# Changes to a minibinder against a Microcystis SPOR domain-containing protein

The target was a SPOR domain-containing protein from Microcystis.

Target sequence: MKKTILILWFLLGIPVIARAEQWGVVFGGDRDINEAQYEINRAKKNRPPYSSAVLFYRSGWYRSVILFQGKKEAQAALTNIHNQLRQGSYVVNVDDWCPNWQSNRVTSNKISFYRCL

Starting binder sequence: DEREQQVLEEAEQSYEEVQRLLRQQGLEQQAQRLQQEGQQIMRNFQNSPPGRPRIGRLSHFAFRLDELAEQLRERMRQQQ

Modelled complex:
Amino acid sequence: MKKTILILWFLLGIPVIARAEQWGVVFGGDRDINEAQYEINRAKKNRPPYSSAVLFYRSGWYRSVILFQGKKEAQAALTNIHNQLRQGSYVVNVDDWCPNWQSNRVTSNKISFYRCL
Amino acid sequence: DEREQQVLEEAEQSYEEVQRLLRQQGLEQQAQRLQQEGQQIMRNFQNSPPGRPRIGRLSHFAFRLDELAEQLRERMRQQQ
Repeated sequence: MKKTILILWFLLGIPVIARAEQWGVVFGGDRDINEAQYEINRAKKNRPPYSSAVLFYRSGWYRSVILFQGKKEAQAALTNIHNQLRQGSYVVNVDDWCPNWQSNRVTSNKISFYRCL
Repeated sequence: DEREQQVLEEAEQSYEEVQRLLRQQGLEQQAQRLQQEGQQIMRNFQNSPPGRPRIGRLSHFAFRLDELAEQLRERMRQQQ
């Protein structure tokens, strides 16, 4: 029954948007928000640019993270991120790593970050 | 500069804590690999010009060490 309902929606041209968990690659960690923002700017100036680079504040660190559509995309990008931005970068499930992060956006002195609770 | 010295001190403290936790848990091969990585990081730092690029690499290492220490403490708690 559940599979039949999903197939019917697909055939009608209604997009089935499964809520995918947000994945990312952590490529920086700084105590100083300005240094963390520098890392974001560096990622966005890369060629090709990592335009989804954003900050998270978690466990006393401002974390520089590039967001990806899914786990496979984050994993596939990891070698390039290691070579282009930072050795030691790693993949996270952002929804597990920073629960409810989308509701916790903060702006301080023109720098935006997601606060992890 | 003061920020560079602070990052160096934090990295050293975190490195020694991770090494202590690794040895305490019998993870000698991991401690040896971390020692090699730490030596490489410090060589690169010493051979790099002062400024944000070398501070950023060291800060990231300190950040990773802090995360690893927490993982090792959690591992030890779960074994109890």

All structures and outcomes below are computed predictions, and none was verified by measurement.

## p.Arg52Phe and p.Glu67Val

This mutant's engagement with the target likely faded relative to the starting design. Both changes replaced charged side chains on binder helix 3 with hydrophobic ones. Neither design could be placed reliably on the target, so contacts could not explain the loss. The starting design remained the template, the best design so far.

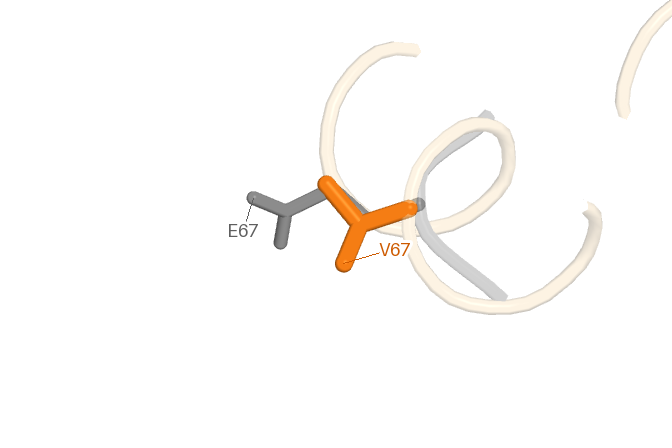
Close-up of p.Glu67Val, with the old binder laid onto the new pose, the old side chain gray and the new orange; target residues, blue in other close-ups, are too distant to draw. Only one of the repeated predictions is pictured each time, with dashes for its possible hydrogen bonds; the text counts only contacts that most of the models share.

## p.Arg52Tyr and p.Glu67Asp

With these changes, the binder appeared in the model to bind less tightly. Position 52 again became aromatic, while position 67 kept its charge on a shorter side chain. The pose stayed uncertain and offered no explanation, and both changes were dropped.

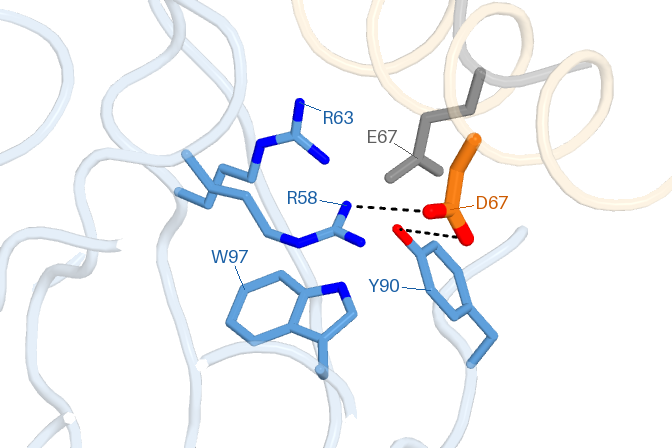
Close-up of p.Glu67Asp with target Arg58, Arg63, Tyr90 and Trp97.

## p.Arg33Ala and p.Arg57Pro

For this pair, predicted binding was far higher, and a well-defined pose emerged. Binder Pro57, on helix 3, rested against target Arg86, while Ala33, on helix 2, made no lasting contact. Removing an arginine near Arg86 may have relieved repulsion or crowding, although neither change was tested alone. This mutant became the template.

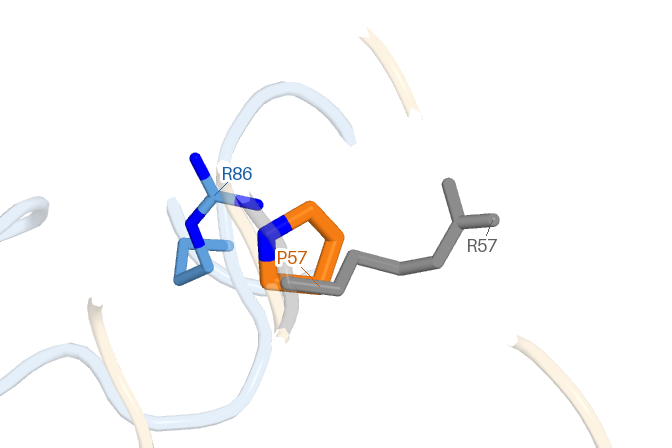
Close-up of p.Arg57Pro with target Arg86.

## p.Arg64Met and p.Asp66Asn

This mutant's engagement likely faded sharply. On the template's helix 3, Arg64 lay against target Gly88, and Asp66 both touched and hydrogen-bonded to target Trp61. With both charges removed, the binder had no reliable pose. Either change could have been responsible, and neither was kept.

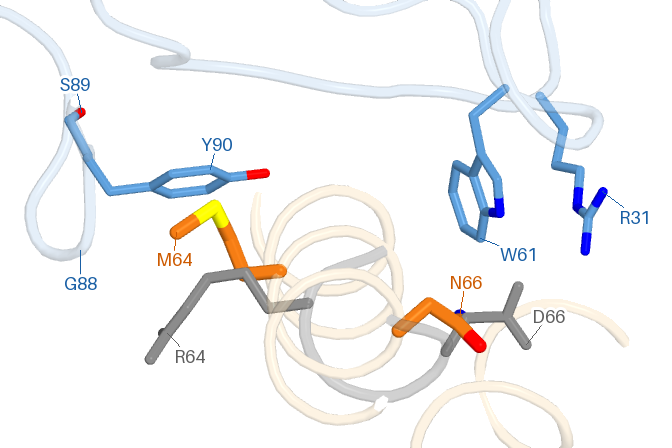
Close-up of p.Asp66Asn and p.Arg64Met with target Arg31, Trp61, Gly88, Ser89 and Tyr90.

## p.Glu4Asp

With p.Glu4Asp, the binder was predicted to bind far less tightly. Neither side chain at this helix 1 position held a contact with the target. Elsewhere, binder Ala62 and Phe63 gained packing against target Trp61 and Gly28, respectively, and binder Asp66 gained a salt bridge to target Arg31. The contacts did not explain the loss, and the template stood.

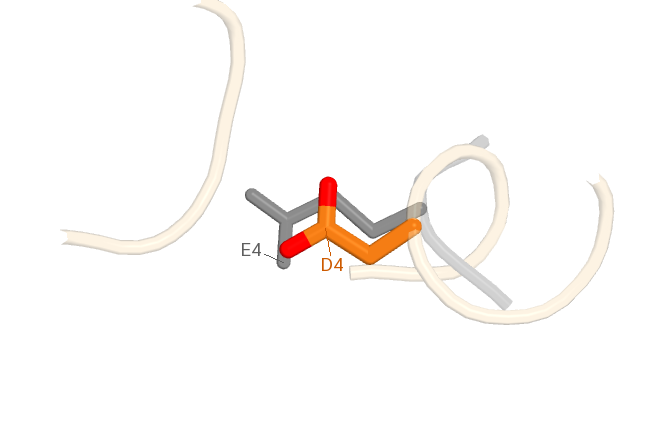
Close-up of p.Glu4Asp, with no target residue near enough to draw.

## p.Arg52Lys and p.Asp66Leu

For these changes, computed binding was far lower, and the pose became uncertain. Binder Arg52 had formed a salt bridge with target Glu35 and leaned against Tyr38. Lysine kept the charge but lacked the flat guanidinium group, while leucine at 66 could not hydrogen-bond to target Trp61. Either loss may have mattered, and the pair was discarded.

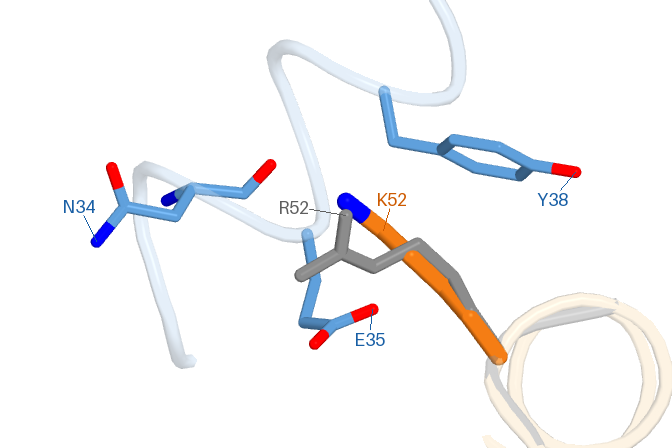
Close-up of p.Arg52Lys, with the mutant laid onto the earlier design's pose, showing target Asn34, Glu35 and Tyr38.

## p.Glu10Lys and p.Pro53Val

Engagement likely weakened greatly in this mutant. Binder Glu10, on helix 1, had formed a salt bridge with target Arg31 and touched Trp61, while Pro53, on helix 3, only grazed target Tyr38. The mutant had no dependable pose, and the charge reversal could not be separated from the loss of proline's backbone restraint. Neither change was kept.

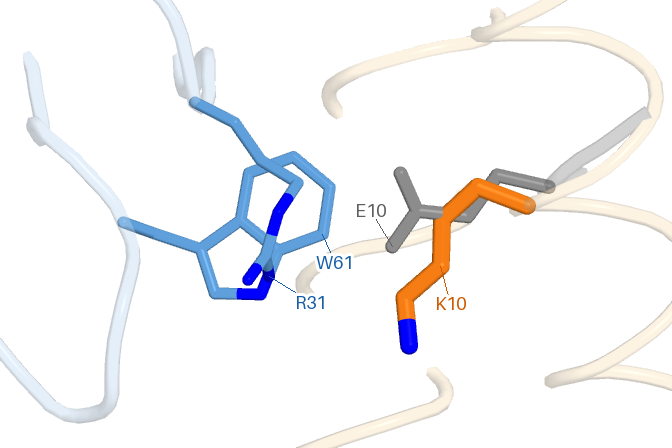
Close-up of p.Glu10Lys with target Arg31 and Trp61.

## p.Pro57Tyr

With p.Pro57Tyr, the modelled binder appeared to bind much less tightly. Compact Pro57 had sat against target Arg86, whereas the mutant could not be placed reliably. A bulky aromatic ring may have been too large for this spot. Proline stayed.

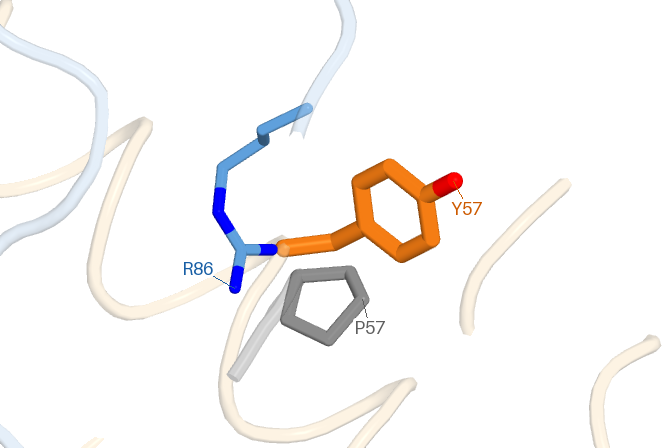
Close-up of p.Pro57Tyr with target Arg86.

## p.Ala62Arg

For p.Ala62Arg, predicted binding was far lower. Binder Ala62, on helix 3, had lightly brushed target Trp61. A long, positive side chain could have crowded that ring or repelled nearby target Arg31, though the mutant's pose was too uncertain to tell. Alanine was retained.

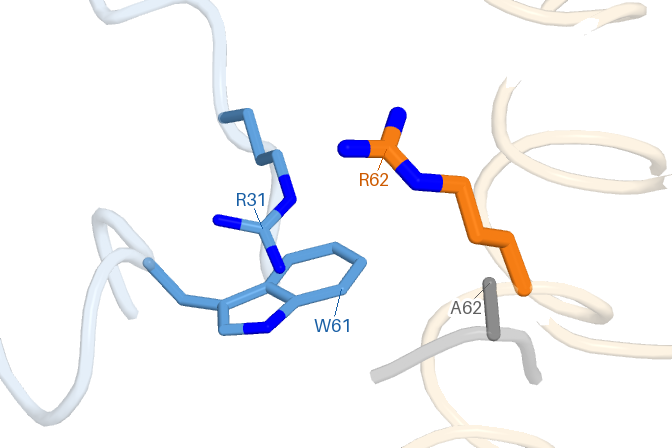
Close-up of p.Ala62Arg with target Arg31 and Trp61.

## p.Phe63Ser

The p.Phe63Ser mutant's engagement likely intensified. Binder Phe63, on helix 3, had contacted target Val26, Gly29, Trp61, Arg63 and Tyr90. Serine kept the packing against Gly29 and Trp61 and made a backbone hydrogen bond to target Arg63. Binder His60 also gained packing against target Val26 and a hydrogen bond to the Gly28 backbone, suggesting that the smaller residue let the helix settle against this strand.

Elsewhere, binder Arg3 moved its salt bridge from target Asp32 to Asp30, and binder Glu10 and Arg52 lost packing against target Arg31 and Glu35, respectively. This mutant became the template.

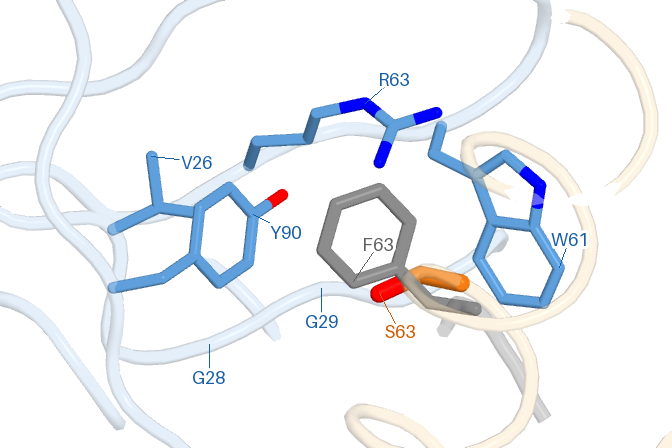
Close-up of p.Phe63Ser with target Val26, Gly28, Gly29, Trp61, Arg63 and Tyr90.

## p.Glu10Lys and p.Pro57Ala

With these changes, the binder was predicted to bind about as tightly. Binder Lys10 still touched target Trp61 but put a like charge beside Arg31, which lost its salt bridges to binder positions 10 and 66. Ala57 only skimmed target Arg86, where proline had packed. The contacts did not explain this tolerance, but Glu10 seemed dispensable here. The template was unchanged.

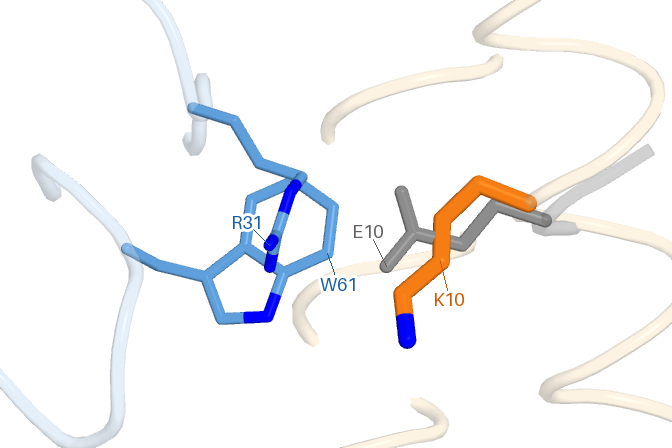
Close-up of p.Glu10Lys with target Arg31 and Trp61.

## p.Ile55Arg and p.Gly56Ala

For this helix 3 pair, computed binding was higher. Binder Ile55 had made no stable contact, whereas Arg55 formed a salt bridge with target Glu35. Ala56, like the glycine before it, only grazed target Glu39 and Arg86, and binder Glu67 gained a hydrogen bond to target Trp97. The new charge pair and alanine's greater helix propensity were both plausible contributors. The two changes entered the template together.

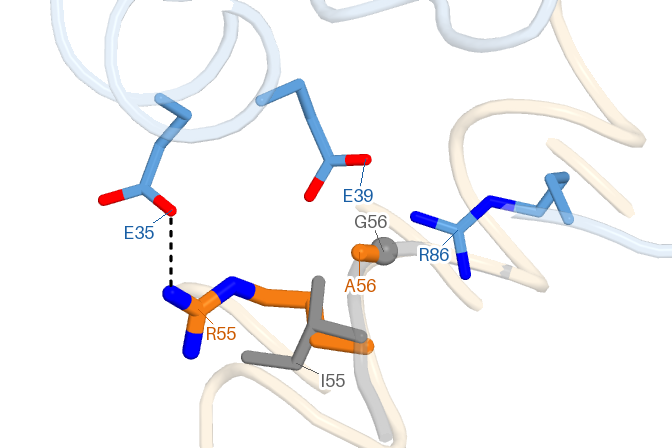
Close-up of p.Gly56Ala and p.Ile55Arg with target Glu35, Glu39 and Arg86.

## p.Gln40Arg

This mutant's engagement likely remained steady. Position 40, on binder helix 2, had no persistent target contact as glutamine or arginine. Binder Arg64 lost its hydrogen bond to the target Gly88 backbone at no evident cost. The change was not carried forward.

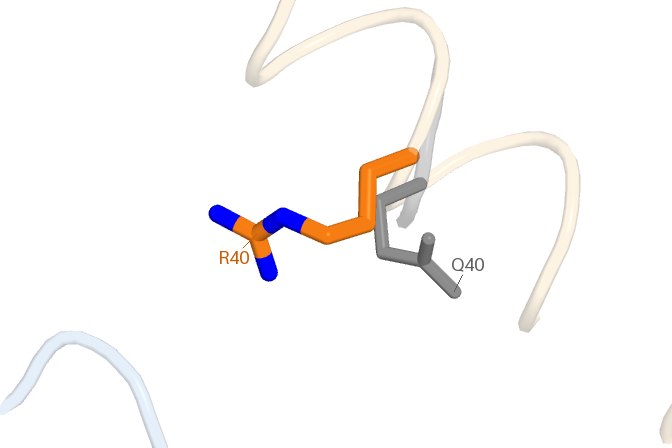
Close-up of p.Gln40Arg, with no target residue near enough to draw.

## p.Gln19Met

With p.Gln19Met, the binder appeared in the model to bind about as tightly. Neither residue at this helix 1 position engaged the target consistently. Binder Glu67 gained a hydrogen bond to target Tyr90 without a clear benefit, and the template stood.

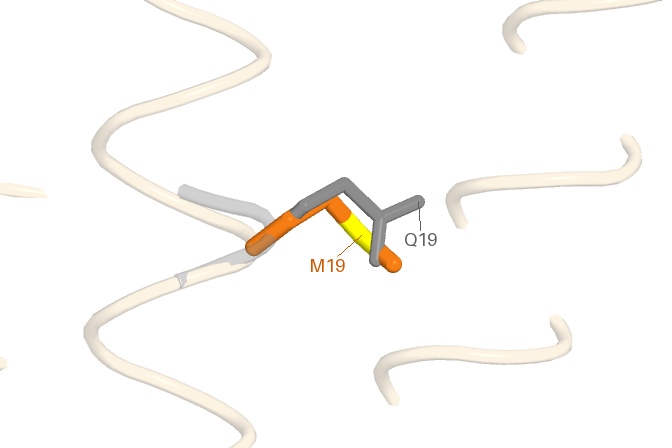
Close-up of p.Gln19Met, with no target residue within drawing distance.

## p.Gln40Arg and p.Ile41Leu

For these changes, predicted binding was steady. Both helix 2 positions lacked lasting target contacts before and after. Binder Glu67 gained a hydrogen bond to target Tyr90, while binder Arg64 lost its bond to the target Gly88 backbone. Neither change was adopted.

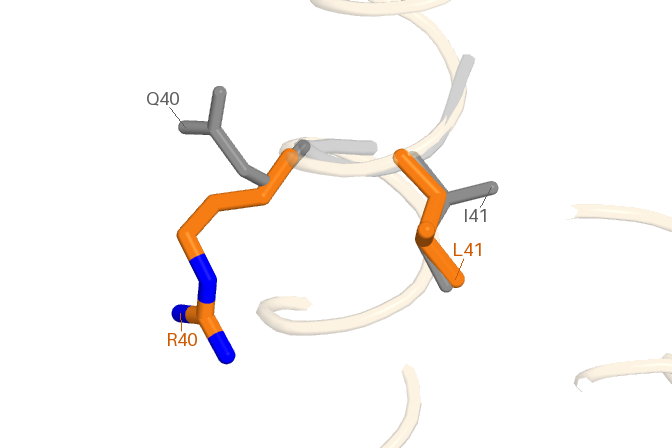
Close-up of p.Gln40Arg and p.Ile41Leu, with no target residue close enough to show.

## p.Arg55Lys and p.Arg64Met

Engagement likely held steady in this mutant. Binder Lys55 scarcely reached target Glu35, losing arginine's salt bridge. Met64 gave up the packing and hydrogen bond with target Gly88 but still lay against Tyr90, a reasonable partner for a hydrophobic side chain. Neither arginine therefore seemed essential, although the template kept both.

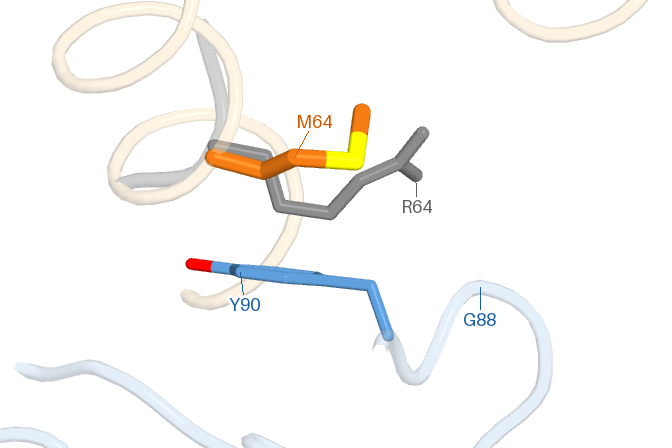
Close-up of p.Arg64Met with target Gly88 and Tyr90.

## p.Ala56Asn and p.Asp66Leu

With this pair, the binder was predicted to bind less tightly. Binder Asn56 hydrogen-bonded to target Glu39, which alanine had only brushed, and binder Glu67 gained packing against target Arg63. Leu66 still touched target Trp61 but lost aspartate's hydrogen bond to it and the salt bridge to Arg31. Those polar losses may have outweighed the gains, though Asn56 could also have been harmful. Both changes were dropped.

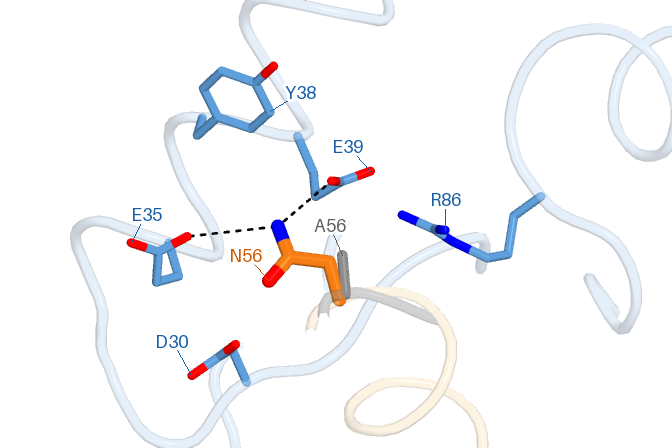
Close-up of p.Ala56Asn with target Asp30, Glu35, Tyr38, Glu39 and Arg86.

## p.Pro57Asp and p.Arg64Phe

For these changes, computed binding was about the same, although the pose shifted. Binder Asp57 replaced proline's packing against target Arg86 with a salt bridge. Phe64 kept contact with target Tyr90 but lost Gly88, against which binder His60 now packed. Gains and losses may have balanced, and the template was retained.

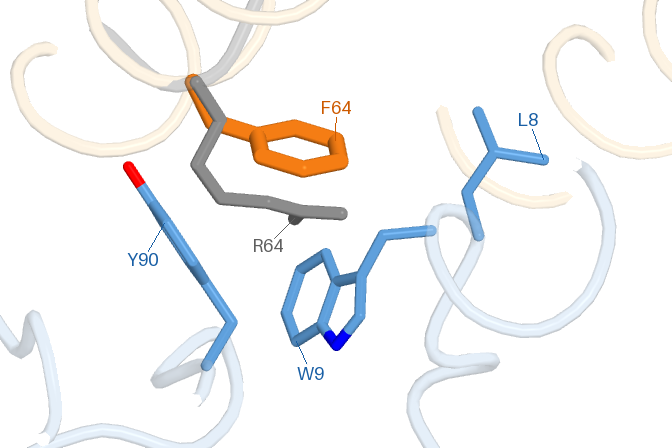
Close-up of p.Arg64Phe, with the old binder laid onto the new pose, showing target Leu8, Trp9 and Tyr90.

## The final design and what the predictions favored

The best design carried p.Arg33Ala, p.Ile55Arg, p.Gly56Ala, p.Arg57Pro and p.Phe63Ser. It had a confidently modelled interface and was predicted to bind far better than the start.

Final binder sequence: DEREQQVLEEAEQSYEEVQRLLRQQGLEQQAQALQQEGQQIMRNFQNSPPGRPRRAPLSHFASRLDELAEQLRERMRQQQ

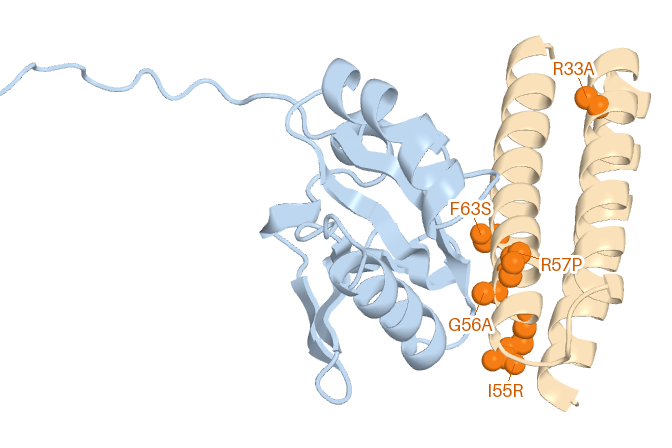
The whole final complex, with the target pale blue, the binder pale orange and side chains that differ from the start as orange spheres.

The predictions favored an interface carried by binder helix 3. At its centre, His60 lay against target Val26, Phe27, Gly28, Arg86 and Tyr90 and hydrogen-bonded to the Gly28 and Gly88 backbones, while binder Ser59 bonded to target Gly29 and Asp30. Small neighbours suited this region: serine at 63, alanine at 62 and proline at 57, where alanine and aspartate were also tolerated in paired changes.

Complementary charges surrounded this centre. Binder Arg52 and Arg55 paired with target Glu35, binder Glu67 with target Arg58 and Arg63, and binder Asp66 with target Arg31 while also hydrogen-bonding to Trp61. From helix 1, Arg3 and Glu10 reached target Asp32 and Arg31, respectively. In the later templates, paired changes showed room for lysine at 10 or 55, and for methionine or phenylalanine at 64 against target Tyr90.

The predictions argued against bulky side chains at binder positions 57, 62 and 63, and against p.Glu4Asp for reasons that remained unclear. They also favored keeping Arg52 and Asp66, since every mutant that replaced either fared worse, although neither was changed alone.